# Mutating a nanobody against an HPt domain-containing protein

The target is an HPt domain-containing protein from Zhongshania.

Target sequence, possibly one domain of the protein: MSQNNKHTPESIDAQLAELQKGYISKLSEKLQAIMVLWNTYTANKNDADELHKLYRAVHSVAGTSAMLNITEVHQICAEIELILLQMLNPEADEISDHTKLHQLFSQLQILRSNHDFKAMPINLNEHLS

Starting nanobody, numbered sequentially rather than by an antibody scheme: QVQLQESGGGLVQAGGSLRLSCAGSGRTSGIGVMAWFRQAPGKEREFVSSIFLNLGVAVYRDSVKGRFTIARDNAANAVYLQMNSLKPEDTAVYYCAAKDSRTLYPYWGQGTQVTVSS

A model of the two together, with the target as the first chain:
């Protein structure tokens, strides 16, 4: 069998993996900023302005984590985002029980503390199914 | 709902340049990634380039890296693809695509023809 020597140039997969790595390196800081916004919102009489700030931060992390397949962060932040979006609806009943949000933010804080951010491979061609 | 409109395709000599533009309209603020794909006759559609809008980071197919540049247009919710040093093998229909970062819903444009003559 003759020598089979294969040279693979830098691939799309390598670029995506490097992007995921760069994002993960900043995730702990981003999640801390979200925790600060959550605490500020609850400390400020559930102020609507603080709710909007919290929503935007959670939306950003949920969306970027989804795009980069950081699955556990995306899943928790997407659940938080859905609840916050409902709370922002001016036609919605006032919801004063934040028990589910406290549970979700606690889960997020555990992920942050452990620095265990798993990235799944990204397939750019799969986005149409 | 988002609509995507490509423009800038056409006929160009090998070694020439074209600039494709993809303009989004409708509810575009949730778009997290925009991309270019291409399909030549008789071939499977292939990824060309993408830009992750929140991060401002681009990804390229190896065969176009150094020749093509994807960038966000300052006019917001639009991207362009600068294509330099064009080769006959770049001949294809070029499609703009975008994905909503919350719903993950993909949007596609109708495509624009790029033809590179030798």
């Amino acid at each position: 069998m003759s020598q089979n020597n294969k040279h693979t140039p830098e691939s799309i997969d390598a670029q995506l993996a490097e992007l995921q790595k760069g994002y993960i390196s900043k995730l702990s800081e981003k999640l801390q900023a979200i925790m600060v916004l959550w605490n500020t919102y609850t400390a400020n009489k559930n102020d609507a302005d603080e709710l909007h700030k919290l929503y935007r931060a959670v939306h950003s992390v949920a969306g970027t984590s989804a795009m980069l397949n950081i699955t556990e962060v995306h899943q928790i932040c997407a659940e938080i985002e859905l609840i916050l979006l409902q709370m922002l609806n001016p036609e919605a009943d006032e919801i004063s029980d934040h028990t589910k949000l406290h549970q979700l933010f606690s889960q997020l804080q555990i992920l942050r503390s452990n620095h265990d951010f798993k990235a799944m491979p990204i397939n750019l061609n799969e986005h149409l199914s | 709902q988002v609509q995507l409109q490509e423009s800038g395709g056409g006929l160009v000599q090998a070694g020439g340049s074209l600039r494709l533009s993809c303009a989004g309209s409708g509810r575009t603020s949730g778009i997290g990634v925009m991309a270019w794909f291409r399909q030549a006759p008789g071939k499977e559609r292939e990824f060309v380039s993408s830009i992750f809008l929140n991060l401002g980071v681009a990804v390229y197919r190896d065969s176009v890296k150094g020749r093509f540049t994807i960038a966000r247009d300052n006019a917001a919710n639009a991207v362009y693809l600068q294509m330099n040093s064009l080769k006959p093998e770049d001949t294809a229909v070029y499609y703009c695509a975008a994905k909503d970062s919350r719903t993950l819903y993909p949007y596609w444009g109708q495509g624009t023809q790029v033809t590179v003559s030798s």

All structures and binding effects described here are computed predictions, not laboratory measurements.

## L55V and A97W

Are L55V and A97W harmful or helpful to the complex?

Result: Helpful, by prediction, and this candidate becomes the parent for further mutations. In CDR2, the smaller Val55 keeps leucine's contact with target Leu19 but gives up Thr64. In CDR3, Ala97 has no steady partner, whereas Trp97 reaches target His127, which binder Lys99 releases. The broad indole ring may supply useful packing, though either mutation could account for the gain.

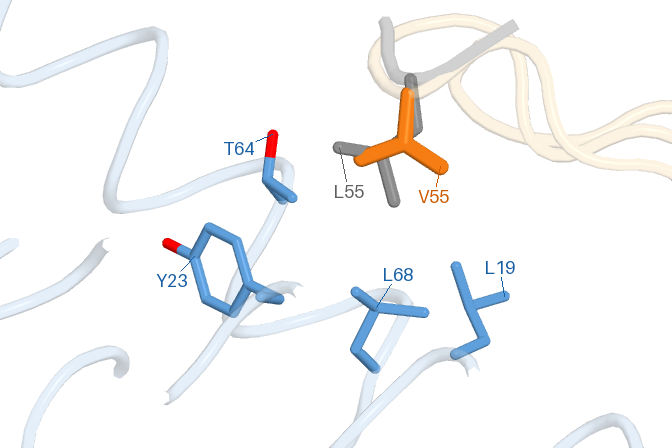
L55V, with the old side chain in gray, the new one in orange, and target Leu19, Tyr23, Thr64 and Leu68 in blue. The close-ups each come from a single predicted structure, whose polar contacts are dashed; only those that persist from model to model count as bonds in the text.

## S50P and D100L

Do S50P and D100L reduce how well the binder holds onto the target?

Result: Yes, the predicted hold is greatly reduced, and the parent stays. Proline at CDR2 position 50 loses serine's faint contact with target Leu124, while CDR3 Leu100 only grazes target Met67, as aspartate does. Proline lacks a backbone NH and may disturb the strand it sits in.

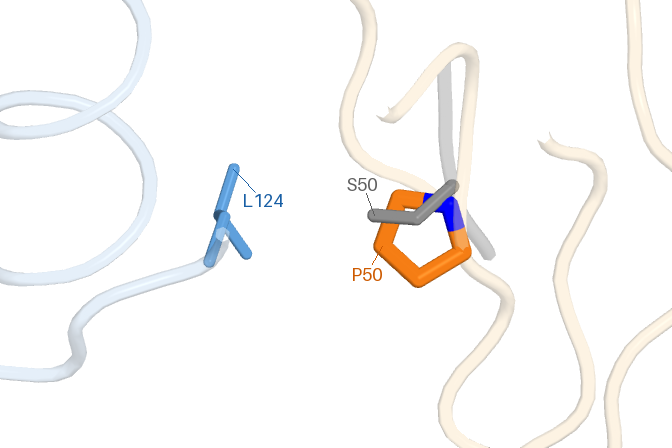
S50P beside target Leu124.

## G32S and W97F

Is the binder improved by G32S and W97F?

Result: It appears not; predicted binding worsens sharply, and neither is kept. Ser32 in CDR1 meets target Met67 more fully than glycine, and Phe97 lies against target Leu128 instead of His127. The binder shifts, making new contacts but pulling its Val33 and Lys99 off target Met67, which may be a poor exchange.

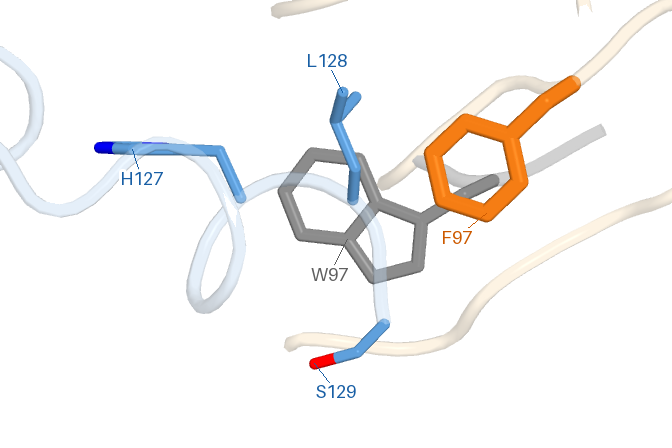
W97F with target His127, Leu128 and Ser129.

## F52Q and R102H

How would you characterise the impact of F52Q and R102H on the bound state?

Result: The modelled bound state is strongly destabilised, so both are dropped. In the parent, CDR2 Phe52 nestles among target Leu16, Leu19, Met67 and Leu68, while CDR3 Arg102 skims target Glu81. Polar glutamine probably suits that hydrophobic patch poorly, but the candidate cannot be placed reliably enough to tell.

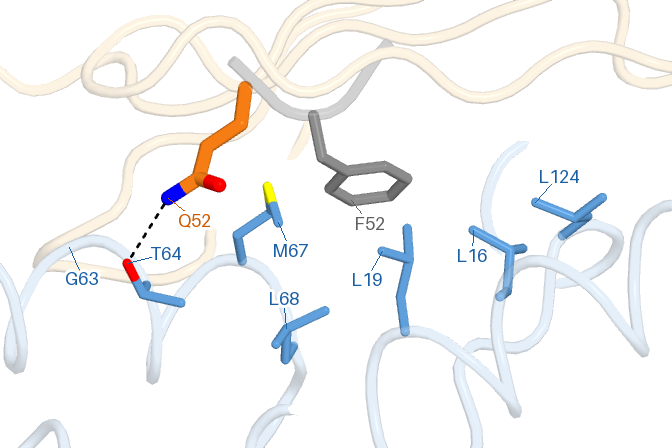
F52Q among target residues including Leu16, Leu19, Met67 and Leu68.

## S101I and R102I

Does binding rise after S101I and R102I?

Result: No, it is predicted to fall steeply, and the parent stands. The parent's small Ser101 fits against target Gly63 and Met67, with its Arg102 near target Glu81. Two branched hydrophobic residues may crowd or reshape CDR3, although the resulting pose is too uncertain to show this.

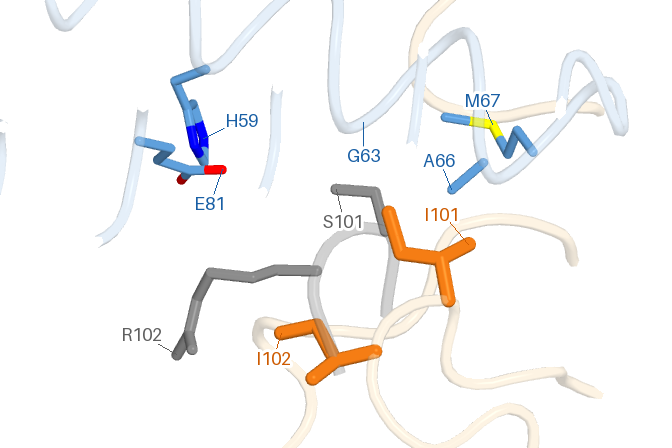
S101I and R102I near target Gly63, Met67 and Glu81.

## N54G and S101V

Do N54G and S101V harm or help the complex?

Result: They are predicted to harm it badly and are discarded. Glycine removes the hydrogen bond from CDR2 Asn54 to target Thr64, leaving a glancing contact. Val101 touches target Gly63 and Met67 as serine does, but is branched and lacks a hydroxyl. Either change could be costly.

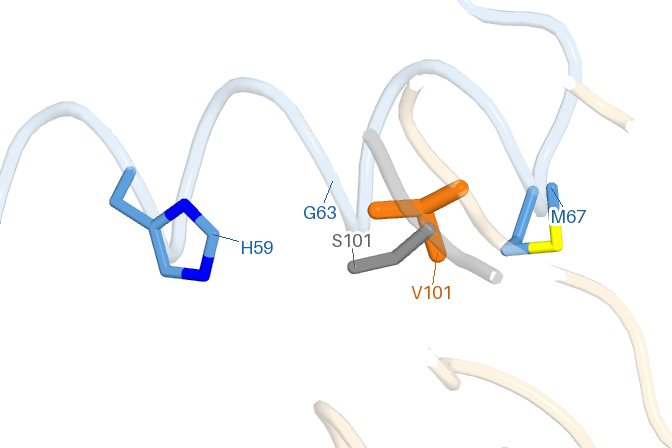
S101V with target His59, Gly63 and Met67.

## F52L, N54G and P106N

Do F52L, N54G and P106N loosen the binder's hold?

Result: Yes, the computed hold is far weaker, and none is retained. The mutations remove the ring facing the target's hydrophobic patch and the amide bonded to its Thr64, while CDR3 Pro106 has no lasting contact to lose. Altering two CDR2 contacts together may be too much for this parent, but no dependable pose emerges.

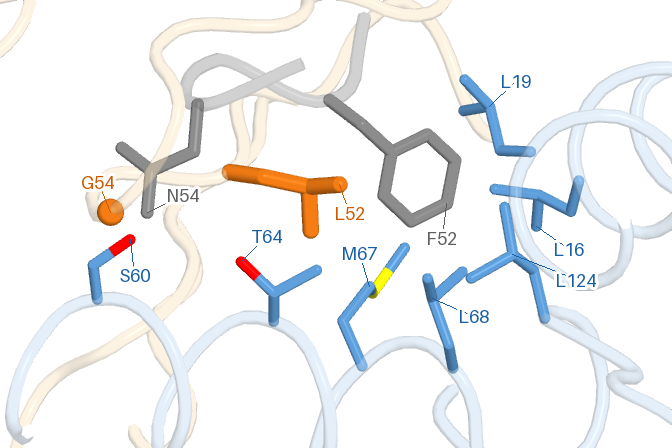
F52L and N54G near target Leu16, Leu19, Thr64, Met67 and Leu68.

## S50K and S101Y

Do S50K and S101Y make a better binder?

Result: It appears not; predicted binding is much worse, and the parent is unchanged. Tyr101 keeps serine's contacts, adds packing and forms hydrogen bonds to target His59 and Glu81. Lys50 merely brushes target Ile122 instead of Leu124, and binder Arg45 leaves target Leu128. The contacts do not explain so large a loss, though a lysine charge in hydrophobic surroundings might.

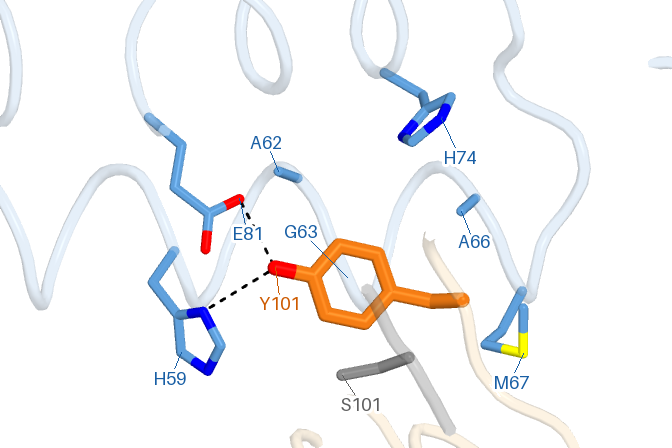
S101Y among target residues including His59, Gly63, Met67 and Glu81.

## F52M, N54L and V55T

What do F52M, N54L and V55T do to the bound state?

Result: It is greatly destabilised in the model, so all are set aside. CDR2 trades its rigid ring for a flexible chain, loses the amide bonded to target Thr64, and gains a hydroxyl where valine meets target Leu19. Any of these could spoil the fit; the new contacts cannot be assigned.

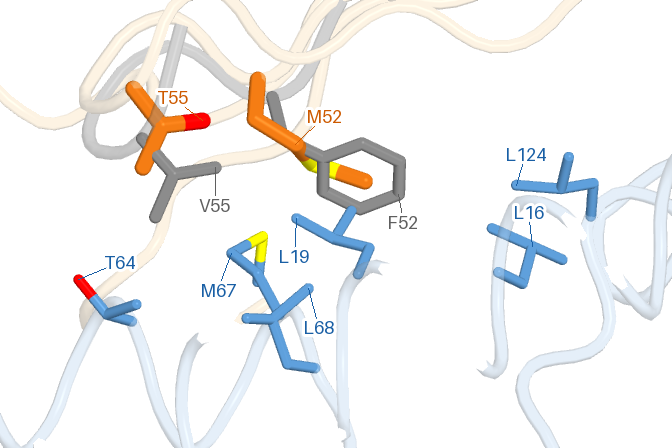
F52M and V55T laid onto the parent's pose, near target Leu16, Leu19, Thr64, Met67 and Leu68.

## F52I, W97F and R102E

Does binding increase with F52I, W97F and R102E?

Result: No, computed binding falls a long way, and the parent remains. Smaller side chains replace those facing the target's hydrophobic patch and His127, and a negative charge replaces a positive one near target Glu81. Lost packing and repulsion are plausible causes, with no trustworthy pose to confirm them.

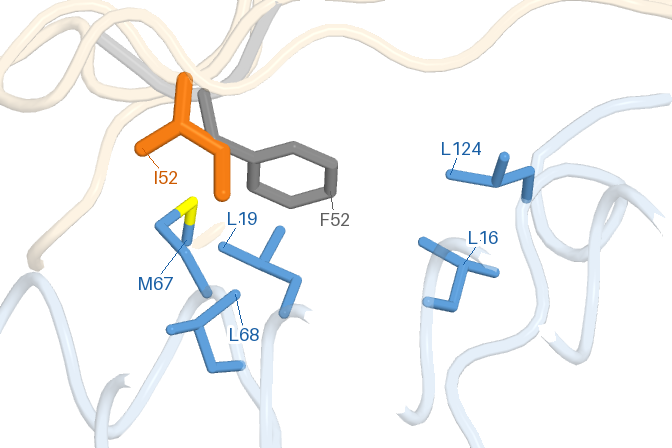
F52I laid onto the parent's pose, with target Leu16, Leu19, Met67, Leu68 and Leu124.

## V33I, F52W and N54F

Are V33I, F52W and N54F harmful or helpful?

Result: Harmful, by prediction, and they are not adopted. CDR1 Ile33 keeps valine's contact with target Met67, and Trp52 adds target Ile122 to phenylalanine's partners. Phe54 rests on target Gly63 and Thr64 but forfeits the hydrogen bond. Despite further contacts elsewhere, the extra bulk may fit less comfortably.

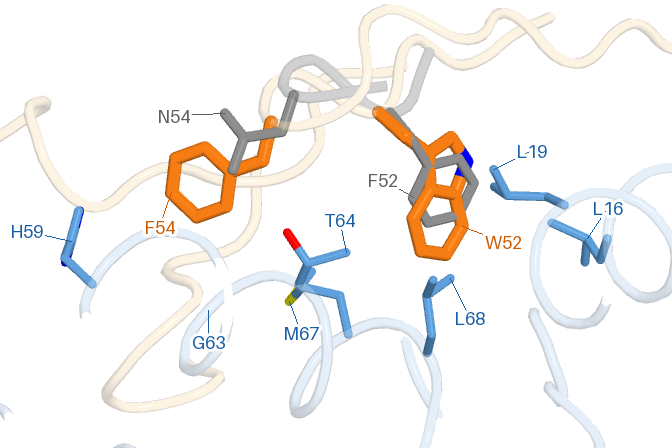
F52W and N54F near target Leu16, Leu19, Gly63, Thr64 and Met67.

## G32S and A58P

Do G32S and A58P weaken the hold on the target?

Result: Yes, the predicted hold is much reduced, and both are rejected. Ser32 grazes target Gly63 as well as Met67, and CDR2 Pro58, like alanine, hardly reaches target Gln15. Binder Phe52 and Lys99 gain contacts, but framework Arg45 and Trp108 lose target Leu128. Both mutations restrict the backbone, which may explain these distant effects.

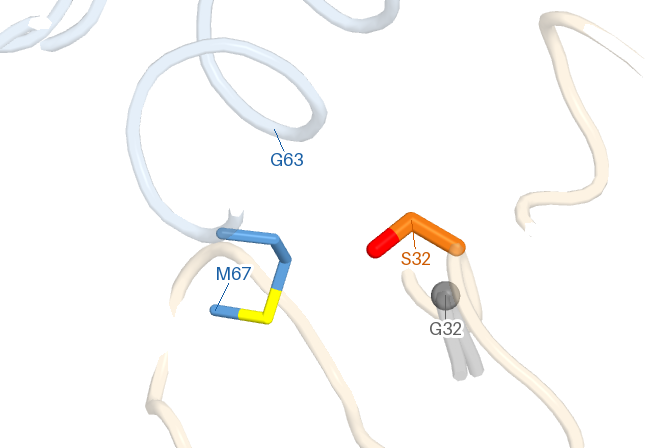
G32S with target Gly63 and Met67.

## V33S, N54G and P106N

Is the binder improved by V33S, N54G and P106N?

Result: It appears so; predicted binding improves, and this candidate becomes the parent. Unlike proline, Asn106 lies against target His127 and hydrogen-bonds to it. Ser33 preserves the contact with target Met67, while Gly54 surrenders the bond to target Thr64. That bond is evidently dispensable here, perhaps offset by the new one, but no mutation can be credited alone.

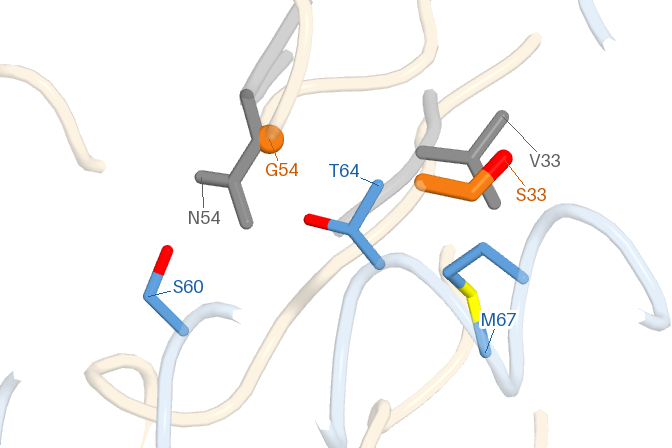
N54G and V33S with target Ser60, Thr64 and Met67.

## S33V and V55L

How do S33V and V55L affect the bound state?

Result: The modelled bound state is destabilised, so Ser33 and Val55 stay. Val33 meets target Met67 just as serine does, and Leu55 regains target Thr64 alongside Leu19. The contacts offer no clear cause, but the smaller pair seems to fit better.

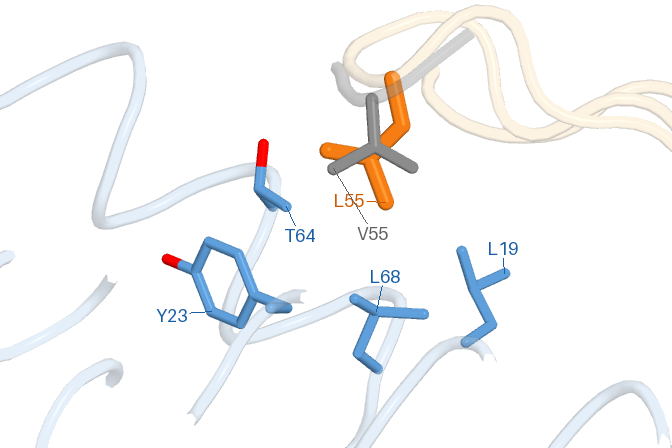
V55L with target Leu19, Tyr23, Thr64 and Leu68.

## S50L and F52L

Does binding rise after S50L and F52L?

Result: Yes, it is predicted to rise, giving a new parent. Leu50 presses on target Met67, where serine only skims Leu124. Leu52 keeps target Met67 and Leu68 but releases Leu16 and Leu19. The binder shifts, and the backbones of its Ile31 and Gly54 hydrogen-bond to target His59 and Ser60, respectively. F52L also appears in an earlier, poorly faring candidate, so its value may depend on its neighbours.

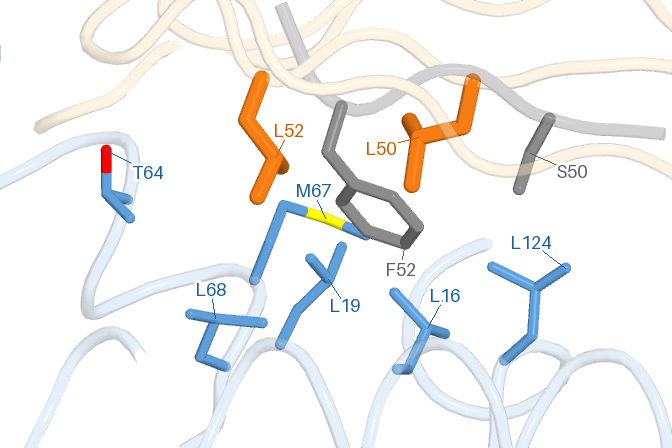
F52L and S50L near target Leu16, Leu19, Met67, Leu68 and Leu124.

## G30N, S101A and L104R

Do G30N, S101A and L104R harm or help the complex?

Result: The prediction is harm, and the parent is kept. In the parent's pose, Ser101 hydrogen-bonds to target His59 and Glu81; alanine, lacking the hydroxyl, sits on Gly63 and Met67 instead. CDR3 Arg104 swaps leucine's contact with target His74 for a bond to the Ala66 backbone, while CDR1 position 30 stays peripheral. The binder shifts and loses its backbone bonds to target His59 and Ser60, probably adding to the cost.

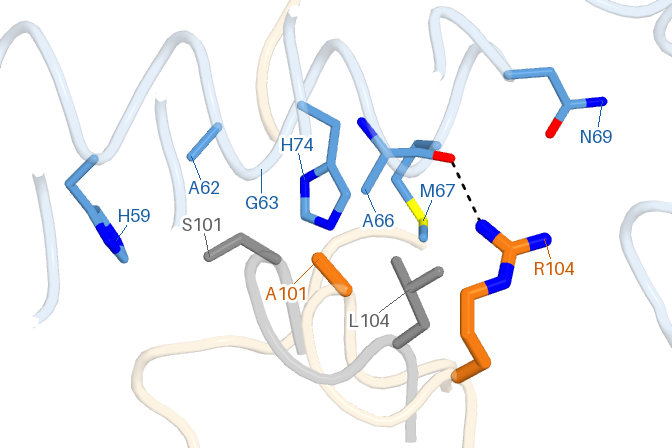
S101A and L104R near target His59, Gly63, Ala66, Met67 and His74.

## L52F and W97A

Do L52F and W97A reduce the binder's hold?

Result: Yes, the expected hold is far weaker, so Leu52 and Trp97 remain. Phe52 recovers target Leu16 and Leu19, while Ala97 keeps target Leu128 but loses tryptophan's contact with Met67. As the pose changes, binder Leu50 also leaves Met67, and the backbone bonds to target His59 and Ser60 disappear. The parent's pair may support that whole arrangement.

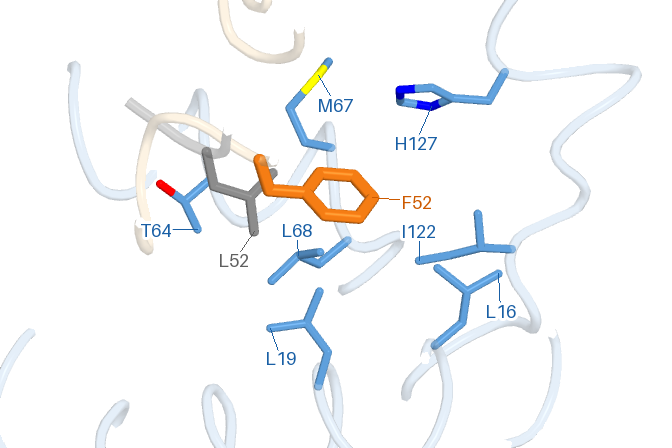
L52F among target residues including Leu16, Leu19, Met67 and Leu68.

## G54I, V57A and L104I

Do G54I, V57A and L104I improve the binder?

Result: It appears not; predicted binding worsens, and the parent stands. Ile54 leans on target Ser60 and Gly63 but loses glycine's backbone bond to Ser60. CDR2 Ala57 still reaches target Leu19, whereas Ile104 loses target His74. The binder moves, taking its Leu50 and Trp97 off target Met67, possibly because isoleucine at 54 prevents a close approach.

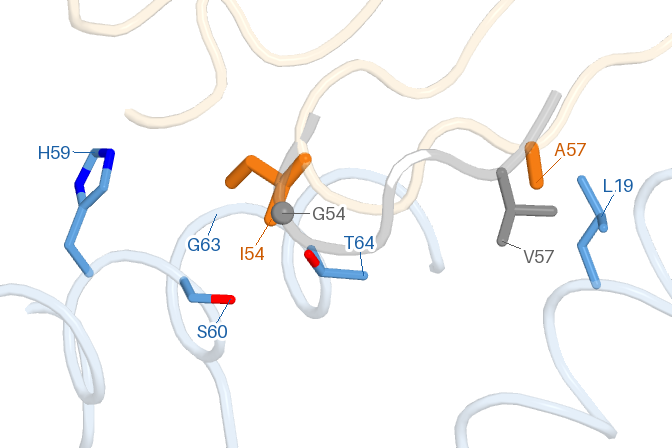
G54I and V57A with target Leu19, His59, Ser60, Gly63 and Thr64.

## The resulting design

The best design carries V33S, S50L, F52L, N54G, L55V, A97W and P106N. It is predicted to bind far better than the starting nanobody, with a confidently modelled interface.

Final sequence: QVQLQESGGGLVQAGGSLRLSCAGSGRTSGIGSMAWFRQAPGKEREFVSLILLGVGVAVYRDSVKGRFTIARDNAANAVYLQMNSLKPEDTAVYYCWAKDSRTLYNYWGQGTQVTVSS

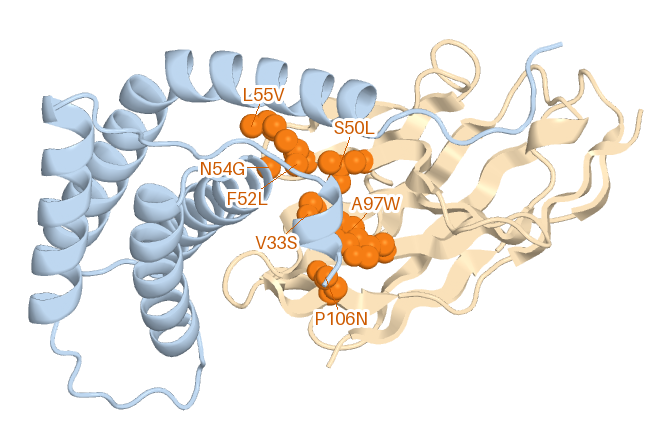
The whole final complex, with the target in pale blue, the binder in pale orange and side chains that differ from the start as orange spheres.

## What does this target want from a binder?

The predictions favor a largely hydrophobic enclosure for target Met67: leucines at binder positions 50 and 52 and a large tryptophan at 97, joined by small Ser33 and by Lys99. Nearby, compact valines at 55, 57 and 59 cover target Tyr23, Leu19 and Leu16, while framework Phe37 and Phe47 meet target Leu128, Ile12 and Leu124.

Around this core, they favor small or polar residues that allow hydrogen bonds: Gly54 to target Ser60, Ser101 to target His59 and Glu81, and Asn106 to the backbone of target His127 and Leu128.

They disfavor candidates with proline or lysine at 50, glutamine at 52, bulky residues at 54, smaller residues at 97, or replacements for Gly32 or Ser101. Because the mutations come in groups, these are preferences among combinations, and side chains that fit together appear to matter more than added bulk or extra contacts.